The target is a DUF3717 domain-containing protein from Rhizobiaceae.

Target sequence: MSFLSDMALEQTEIDIVYRALDLWCREIGAPIDSTDGRDVATVLLALYKTGHTNETALLAAMRRINPEGPIPASR

Starting antibody Fv, numbered sequentially along each chain: VH: QVQLQESGPGLVAPSQSLSITCTVSGFSLKRYSVNWVRQPPGKGLEWLGMINRDGSTSYNSALKSRLSISKDNSKSQVFLKMNSLHTDDTARYYCARLRVFKMDYWGQGTTVTVSS VL: DIVLTQSPASLSASVGETVTITCRASGNVYAYLAWYQQKQGKSPQLLVYYASKLKDGVPSRFSGSGSGTQYSLKINSLQPDDFGSYYCQHNYQVYTFGGGTKLEIK

Here is the predicted structure of the unmutated complex.
């Protein structure tokens, strides 16, 4: 979490990005406190700053970028 | 230690099908995607397609009608099939793992020659 | 589909020189761009991802930069081991490689 708080975000913004980060990292099996986790956080922050300001929009934008391929629909 | 190794037929006749197996070790196919990339002799790299952790696939649009990628998580194997081969499908074929935009480990590749 | 145009297609340089290779995208790739090195007869190796992040173990004389549609790989103080081919690749939605840049010893 410290690397998110270093980015001069308000707490509400941190919470939104962190929830998306936590969900994505759990799905790909990467610890948040890892190189992959920090890389995901970097991308999510960039998406947040460009107008994807809620968890659903962030995750949809990540799926469009396709860093791991499409996120499977919930079954 | 992370390793990927391609195994293919070497020589294949035109109009036949190509099958290549990528055997991986040191990581799980449940946690990484695998990509296929080829390189014709003396030419550049061409992305062919990928298979995600969940088994879903994406393909190069120019080749999509001829490609099929599948895997067996329990055997740590990924399979590439290409139908209707042409001589210009002659190339070195690589598999590479992917997570978070990073194709960080590649196999050494296997050469496939399409010739009569 | 986004097309990546690398320039130059080939480049001759001496050990100790600094070189820059460029990659132009036909549409915005939002920094989802990687650079690979391929030495003669070897598999490609990842150097840079997300435009400017160095893969662990890559020497700091390599650096990536750019945004939008314009990206560059810079190699300071060329070493003999740096000669080979370099490819950019975008990771936005689907994956496409640039045409490559061959870096040869002068």
């Amino acid at each position: 979490m410290s690397f998110l708080s270093d980015m001069a975000l308000e707490q509400t913004e941190i919470d939104i990005v962190y929830r998306a980060l936590d969900l994505w990292c759990r799905e790909i099996g990467a610890p948040i406190d890892s190189t992959d986790g920090r890389d995901v956080a970097t991308v999510l922050l960039a998406l947040y700053k460009t107008g994807h300001t809620n968890e659903t929009a962030l995750l949809a934008a990540m799926r469009r970028i396709n860093p791991e391929g499409p996120i499977p629909a919930s079954r | 230690q992370v390793q990927l190794q391609e195994s293919g037929p070497g020589l294949v006749a035109p109009s036949q099908s190509l099958s290549i197996t990528c055997t991986v070790s040191g990581f799980s196919l449940k946690r990484y995607s695998v990509n296929w990339v080829r390189q014709p002799p003396g030419k550049g790299l061409e992305w062919l397609g990928m298979i995600n952790r969940d088994g879903s696939t994406s393909y190069n649009s120019a080749l999509k009608s001829r490609l099929s990628i599948s895997k067996d998580n329990s055997k740590s194997q990924v399979f590439l099939k290409m139908n209707s081969l042409h001589t210009d499908d002659t190339a070195r074929y690589y598999c590479a793992r992917l997570r978070v935009f990073k194709m960080d480990y590649w196999g050494q590749g296997t050469t496939v020659t399409v010739s009569s | 589909d986004i097309v990546l145009t690398q320039s130059p297609a080939s480049l001759s340089a001496s050990v100790g020189e600094t070189v820059t290779i460029t990659c132009r995208a036909s549409g915005n790739v939002y920094a989802y761009l990687a650079w690979y090195q391929q030495k003669q007869g070897k598999s490609p190796q990842l150097l840079v991802y997300y435009a400017s992040k160095l893969k662990d173990g890559v020497p700091s004389r390599f650096s990536g930069s750019g945004s939008g549609t314009q990206y560059s790989l810079k190699i300071n103080s060329l070493q003999p081991d740096d000669f080979g081919s370099y490819y950019c690749q975008h990771n936005y939605q689907v994956y496409t490689f640039g045409g490559g840049t061959k870096l040869e010893i002068k």

Every structure and effect on binding here is a computational prediction, not a measurement.

## Mutant 1

The edit is heavy Leu98 to Ile, in CDR-H3. In the starting design, our first reference, this leucine only grazes the target's Pro67. For binding, the edit is a probable wash. Isoleucine brushes target Pro67 and Glu68, so rearranging a greasy side chain with so little contact apparently changes little. The reference stays.

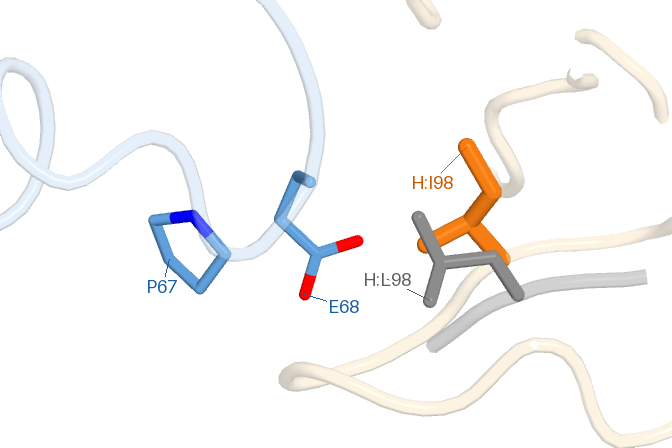
Heavy Leu98 to Ile, with the old side chain gray, the new one orange, and target Pro67 and Glu68 blue. Only one of the repeated predictions is pictured each time, with dashes for its possible hydrogen bonds; the text counts only contacts that most of the models share.

## Mutant 2

This mutant combines heavy Asn52 to Arg, heavy Arg99 to Tyr, light Tyr49 to Glu and light Tyr92 to Pro. Heavy Arg99 forms a salt bridge with target Asp36, hydrogen-bonds to the Ile28 backbone and rests on Ile28 and Ala30. Light Tyr49 hydrogen-bonds to target Asp39, while heavy Asn52 and light Tyr92 touch target Gly69 and Ile65, respectively.

I'd call this set a big loser for predicted binding. No reliable pose emerges, so there are no new contacts to read. Removing a positive charge near target Asp36 and adding a negative one near Asp39 could both hurt.

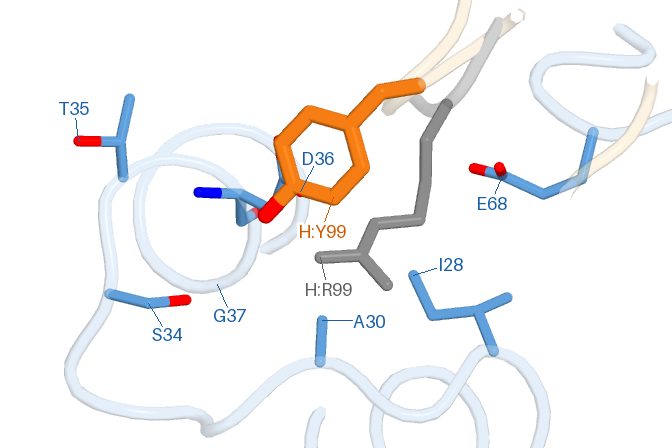
Heavy Arg99 to Tyr, overlaid on the reference pose, with target residues including Ile28, Ala30 and Asp36.

## Mutant 3

The edits are heavy Arg31 to Ser and heavy Arg99 to His. The first arginine lies against target Gly29, and the second holds target Ile28 and Asp36. With these edits, the modelled complex seems far more loosely bound, and its arrangement is uncertain. Histidine is shorter than arginine and mostly uncharged, so it probably cannot sustain the salt bridge, though the serine may contribute too.

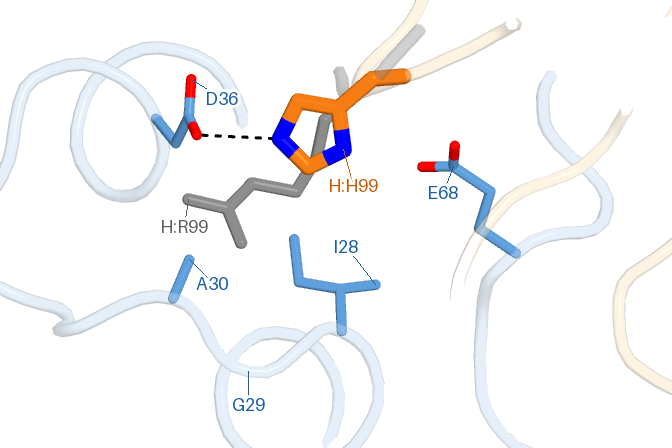
Heavy Arg99 to His, with target Ile28, Gly29, Ala30, Asp36 and Glu68.

## Mutant 4

Heavy Arg99 to Asn comes with heavy Phe101 to Trp. The arginine pairs with target Asp36, and the phenylalanine sits on a hydrophobic patch of target Val43, Ile65 and Pro67. The predicted effect on binding: a large impairment. The antibody cannot be placed with confidence. Asparagine lacks arginine's reach and charge, and tryptophan may crowd the patch, but the two effects cannot be separated.

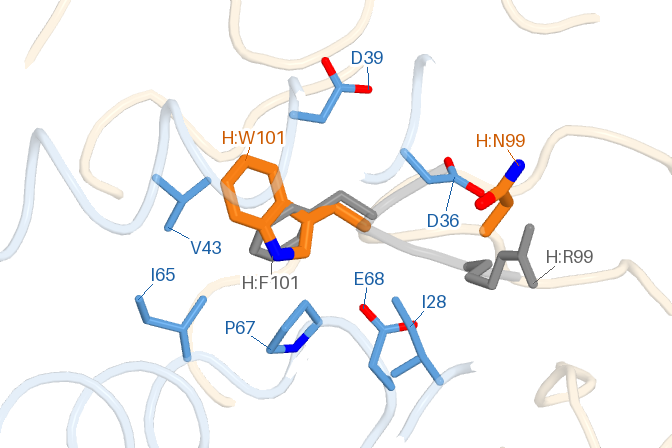
Heavy Phe101 to Trp and Arg99 to Asn, overlaid on the reference pose, with target residues including Asp36, Val43 and Ile65.

## Mutant 5

Here the edits are heavy Leu98 to Tyr and light Asn91 to Leu. The old residues make only glancing contact, with target Pro67 and Ile65 respectively. I'd call the pair a predicted winner, and it becomes the reference.

Heavy Tyr98 skims target Asn66 and Glu68, light Leu91 has no lasting contact, and heavy Ser33 loses its hydrogen bond to the target's Glu68 backbone. These contacts do not explain the gain.

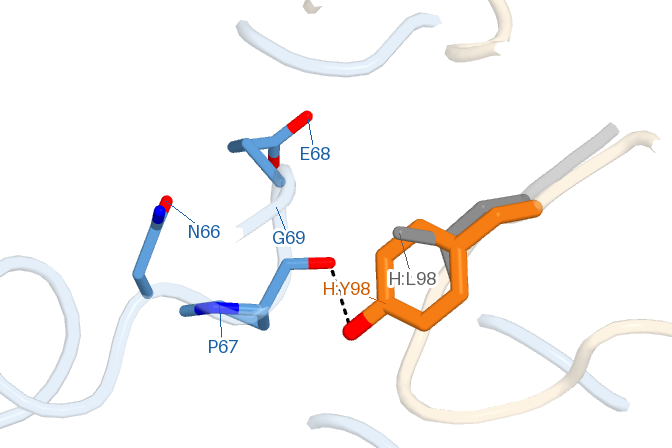
Heavy Leu98 to Tyr, with target Asn66, Pro67, Glu68 and Gly69.

## Mutant 6

This mutant carries heavy Ser58 to Asp, heavy Arg99 to Lys, light Tyr32 to Phe and light Gln93 to Gly. On the target, the arginine holds Ile28 and Asp36, the tyrosine covers Val43 and Ile65, and the glutamine grazes Ile65. The serine has no consistent partner. With these edits, the modelled complex seems about as tightly bound, so the reference stays.

Heavy Lys99 keeps the salt bridge to target Asp36 but releases Ile28, whose backbone now hydrogen-bonds to heavy Tyr32. Light Phe32 keeps the tyrosine's packing, while heavy Val100 and Lys102 let go of target Asp39. Lysine's tolerance suggests that positive charge is much of what heavy position 99 needs.

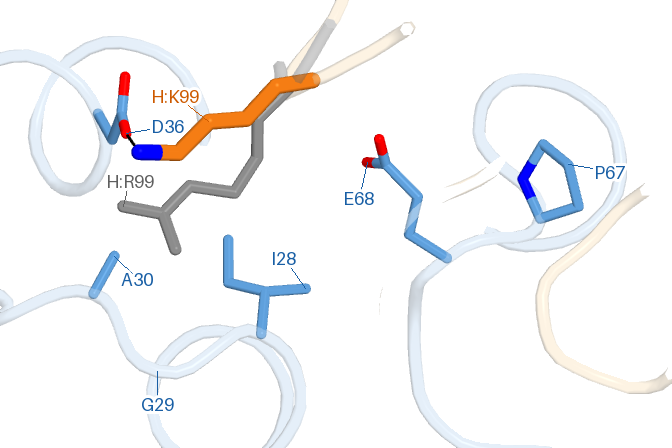
Heavy Arg99 to Lys, with target residues including Ile28, Asp36 and Glu68.

## Mutant 7

Heavy Arg99 to Lys returns, alongside heavy Tyr32 to His, heavy Lys102 to Leu and light Tyr50 to Met. Heavy Arg99 pairs with target Asp36, which heavy Tyr32 just reaches. Heavy Lys102 bridges target Asp36 and Asp39, and light Tyr50 lies on target Thr42 and Val43.

For binding, this is a probable impairment, and a large one, with no dependable pose. Since heavy Lys99 is tolerated in mutant 6, suspicion falls on the other edits, especially the leucine, which cannot balance the target's aspartates.

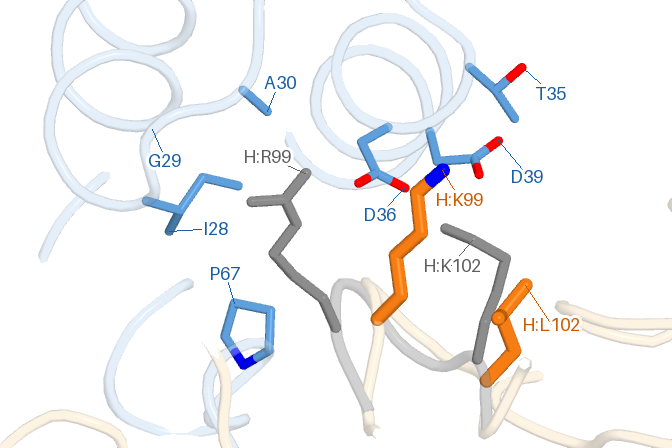
Heavy Arg99 to Lys and Lys102 to Leu, overlaid on the reference pose, with target residues including Ile28, Asp36 and Asp39.

## Mutant 8

The sole edit is heavy Ser56 to Gly, at a CDR-H2 position with no persistent target contact. I'd call it neutral for predicted binding. Glycine does not engage the target either, suggesting that the serine side chain contributes little. The edit is not kept.

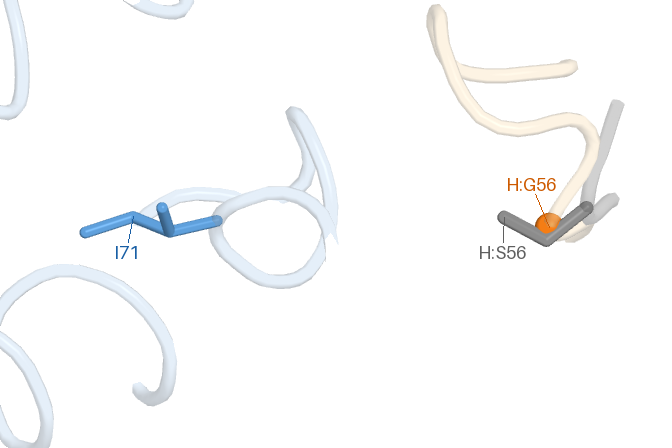
Heavy Ser56 to Gly, with target Ile71.

## Mutant 9

The edits are light Tyr32 to Leu and light Tyr50 to Trp. Both tyrosines touch target Val43, the first also meeting Ile65 and the second Thr42. With this pair, the modelled complex seems more loosely bound.

Light Leu32 keeps target Ile65 but loses Val43. Light Trp50 retains the tyrosine's partners, although nearby light Lys53 stops resting on target Asp39. Leucine may be too short to span the patch, or the larger ring may disturb its neighbors.

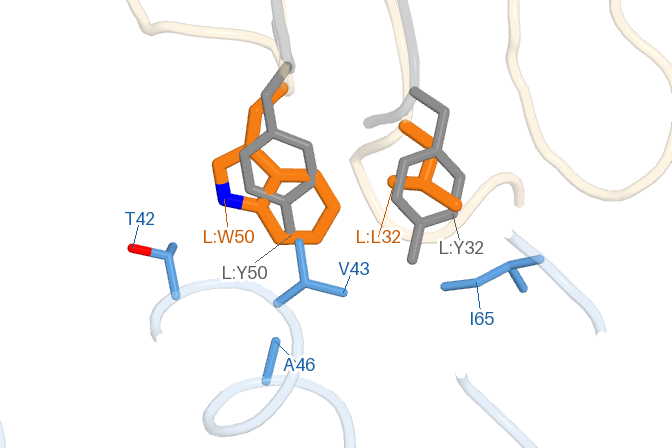
Light Tyr50 to Trp and Tyr32 to Leu, with target Thr42, Val43, Ala46 and Ile65.

## Mutant 10

Light Tyr32 to Phe now appears alone, removing the hydroxyl from the CDR-L1 ring that covers target Val43 and Ile65. The predicted effect on binding: an improvement, making this the reference.

Phenylalanine touches the same residues. A plain ring probably suits these nonpolar side chains because it keeps tyrosine's reach without a hydroxyl that needs water or a partner. In mutant 6, the accompanying edits may mask this benefit.

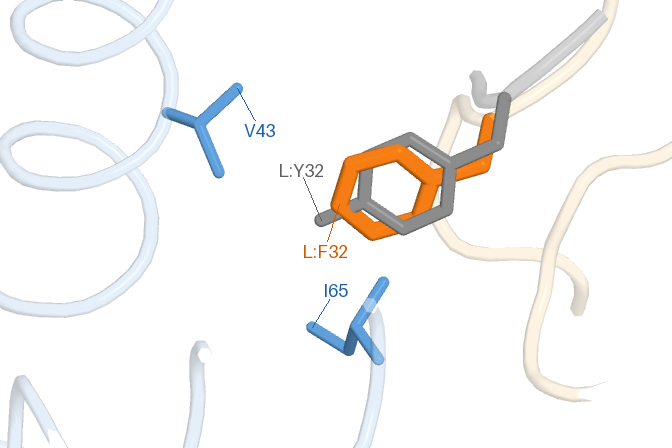
Light Tyr32 to Phe, with target Val43 and Ile65.

## Mutant 11

Light Tyr49 to Phe makes the same chemical change in the framework, where the tyrosine lies against target Asp39 and hydrogen-bonds to it. I'd call this edit a big loser for predicted binding.

The ring still touches target Asp39, but the hydrogen bond is gone, as is heavy Arg53's bond to the target's Glu68 backbone. This hydroxyl probably matters because it satisfies a carboxylate. Before judging a tyrosine, check what its tip faces.

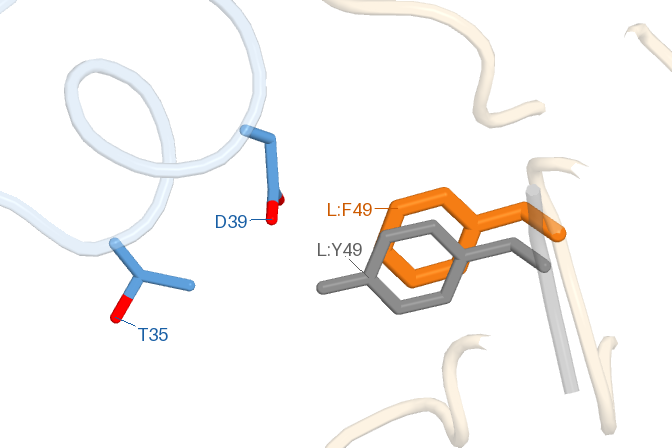
Light Tyr49 to Phe, with target Thr35 and Asp39.

## Mutant 12

This mutant has heavy Asn52 to Gly, heavy Asp54 to Thr, heavy Val100 to Thr and light Lys53 to Asn. Heavy Asn52 touches target Pro67, while heavy Asp54 and light Lys53 form salt bridges with target Arg63 and Asp39, respectively. Heavy Val100 nestles against target Asp36, Asp39 and Val40, its backbone bonding to Glu68.

With these edits, the modelled complex seems more loosely bound. Heavy Thr100 hydrogen-bonds to target Asp36 but loses the valine's other partners, and light Asn53 hydrogen-bonds to target Asp39. Heavy Gly52 and Thr54 make little or no contact. The new bonds apparently do not repay the lost packing and charge pairing.

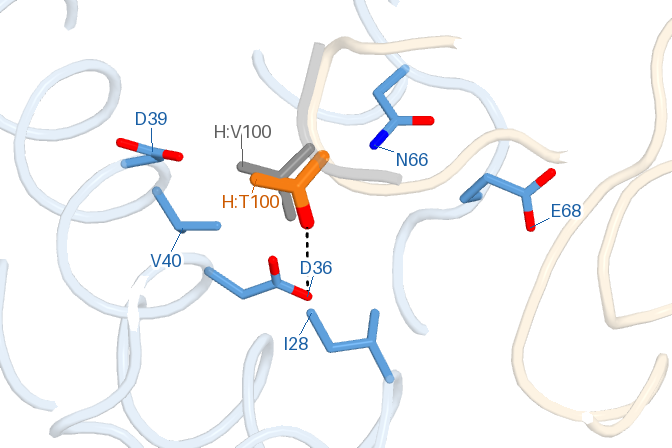
Heavy Val100 to Thr, with target residues including Asp36, Asp39 and Val40.

## Mutant 13

The edits are heavy Tyr98 to His and heavy Phe101 to Thr. In the current reference, the tyrosine rests on target Asn66, and the phenylalanine on target Val43, Met62, Ile65 and Asn66. For binding, the prediction is a severe impairment.

Heavy His98 only brushes target Glu68, and heavy Thr101 scarcely reaches target Asp39, Val43 and Asn66. A small polar residue probably leaves the hydrophobic patch uncovered, though the histidine may share the blame.

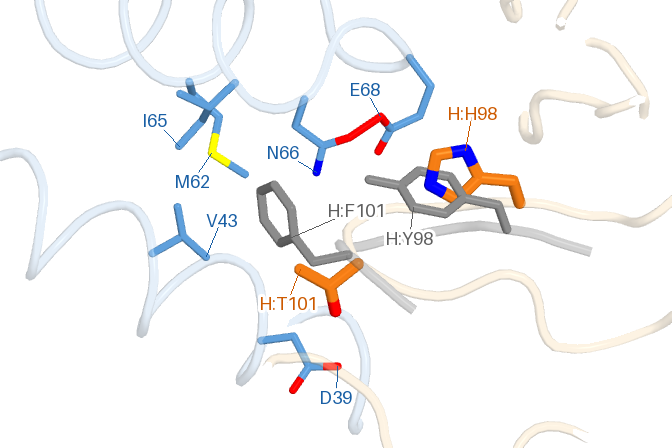
Heavy Phe101 to Thr and Tyr98 to His, with target residues including Val43, Met62, Ile65 and Asn66.

## Mutant 14

Here we have heavy Arg53 to Met, heavy Val100 to His, heavy Phe101 to Leu and light Phe32 to Val. The arginine engages target Glu27 and the Glu68 backbone, the valine fits against the target helix carrying Val40, and both phenylalanines cover target Val43 and Ile65.

I'd call the combination a predicted loser by a wide margin. No trustworthy pose results. Plausible causes include a lost salt bridge, crowding at heavy position 100 and thinner coverage of the hydrophobic patch.

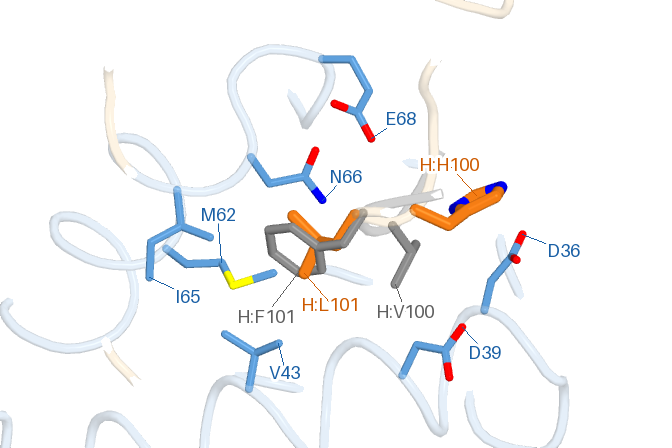
Heavy Val100 to His and Phe101 to Leu, with target residues including Asp36, Asp39, Val43 and Ile65.

## Mutant 15

The edits are heavy Ser33 to Ala, light Ala31 to Asn, light Ser52 to Asp and light Lys55 to Ala. None of the old residues consistently touches the target. With these edits, the modelled complex seems more tightly bound, and this becomes the reference.

The new residues also lack stable contacts. Elsewhere, heavy Met50 and Tyr98 settle onto target Pro67 and heavy Arg99 gains a salt bridge with target Glu68, while heavy Arg53 loses its packing against target Glu27. The benefit may come from loop positioning, but no single edit can be credited.

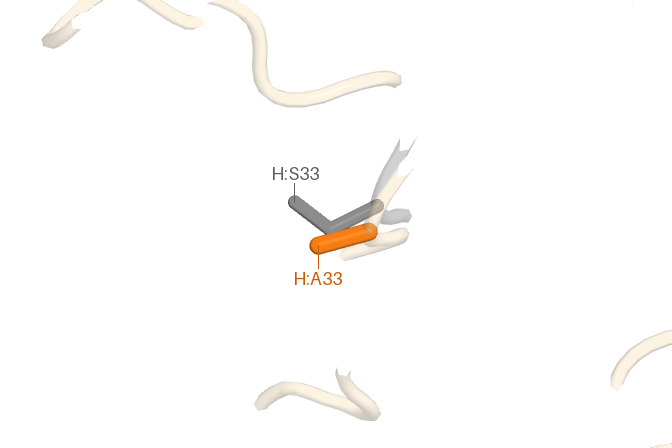
Heavy Ser33 to Ala, with no target residue close enough to draw.

## Mutant 16

Heavy Ser58 to Thr is paired with light Tyr30 to Leu, again at positions without a regular target partner. For binding, this is a probable impairment, so the reference stays.

Neither new residue engages the target. Heavy Tyr98 trades its packing on target Pro67 and Glu68 for a hydrogen bond to Asn66, and heavy Arg53 shifts its packing from target Glu68 to Glu27. The cost is presumably indirect, and the contacts do not reveal which edit causes it.

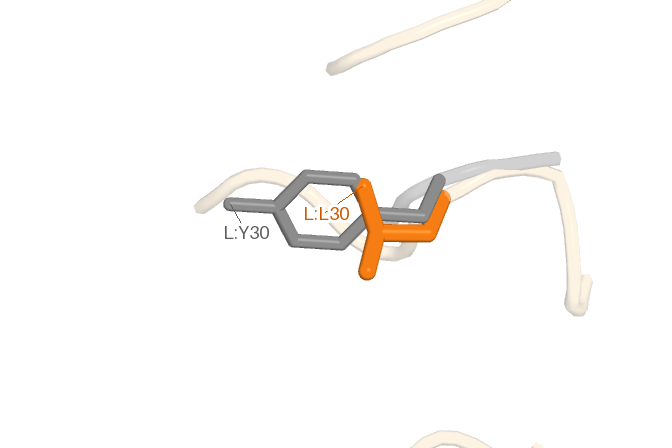
Light Tyr30 to Leu, with no target residue close enough to draw.

## What this target wants

The best design is mutant 15, predicted to bind far better than the start and with a confidently modelled interface. It carries heavy Ser33 to Ala and Leu98 to Tyr, plus light Ala31 to Asn, Tyr32 to Phe, Ser52 to Asp, Lys55 to Ala and Asn91 to Leu.

Final sequence: VH: QVQLQESGPGLVAPSQSLSITCTVSGFSLKRYAVNWVRQPPGKGLEWLGMINRDGSTSYNSALKSRLSISKDNSKSQVFLKMNSLHTDDTARYYCARYRVFKMDYWGQGTTVTVSS VL: DIVLTQSPASLSASVGETVTITCRASGNVYNFLAWYQQKQGKSPQLLVYYADKLADGVPSRFSGSGSGTQYSLKINSLQPDDFGSYYCQHLYQVYTFGGGTKLEIK

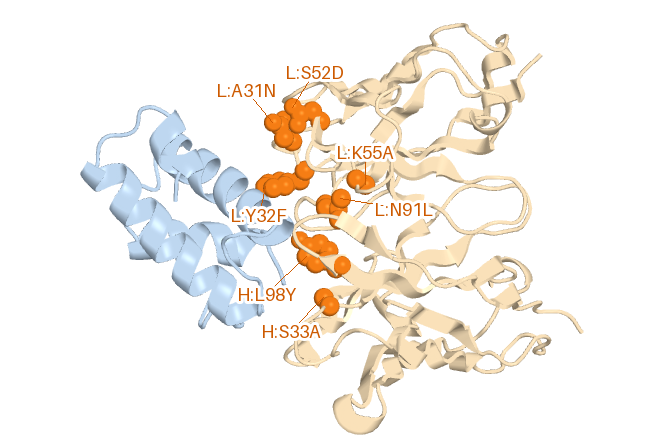
The final complex, with the target pale blue, the binder pale orange and side chains that differ from the start as orange spheres.

The predictions favor meeting the target's acidic Asp36 and Asp39 with positive side chains at heavy 99, heavy 102 and light 53, and with the hydroxyl of light Tyr49. Compact, nonpolar heavy Val100 fits against the same helix. The target's hydrophobic patch around Val43, Met62 and Ile65 favors aromatic rings: heavy Phe101 and light Phe32, flanked by light Tyr50 and Tyr92. Heavy Tyr98 and Arg53 add contacts with the target's loop around Glu68.

The predictions argue against neutralizing those positive charges, shrinking the central rings or removing the light Tyr49 hydroxyl. Of these preferences, only those at light 32 and light 49 rest on isolated edits, and the rest are inferred from contacts and combinations. Even positions that do not touch the target need care, since editing them can move predicted binding either way.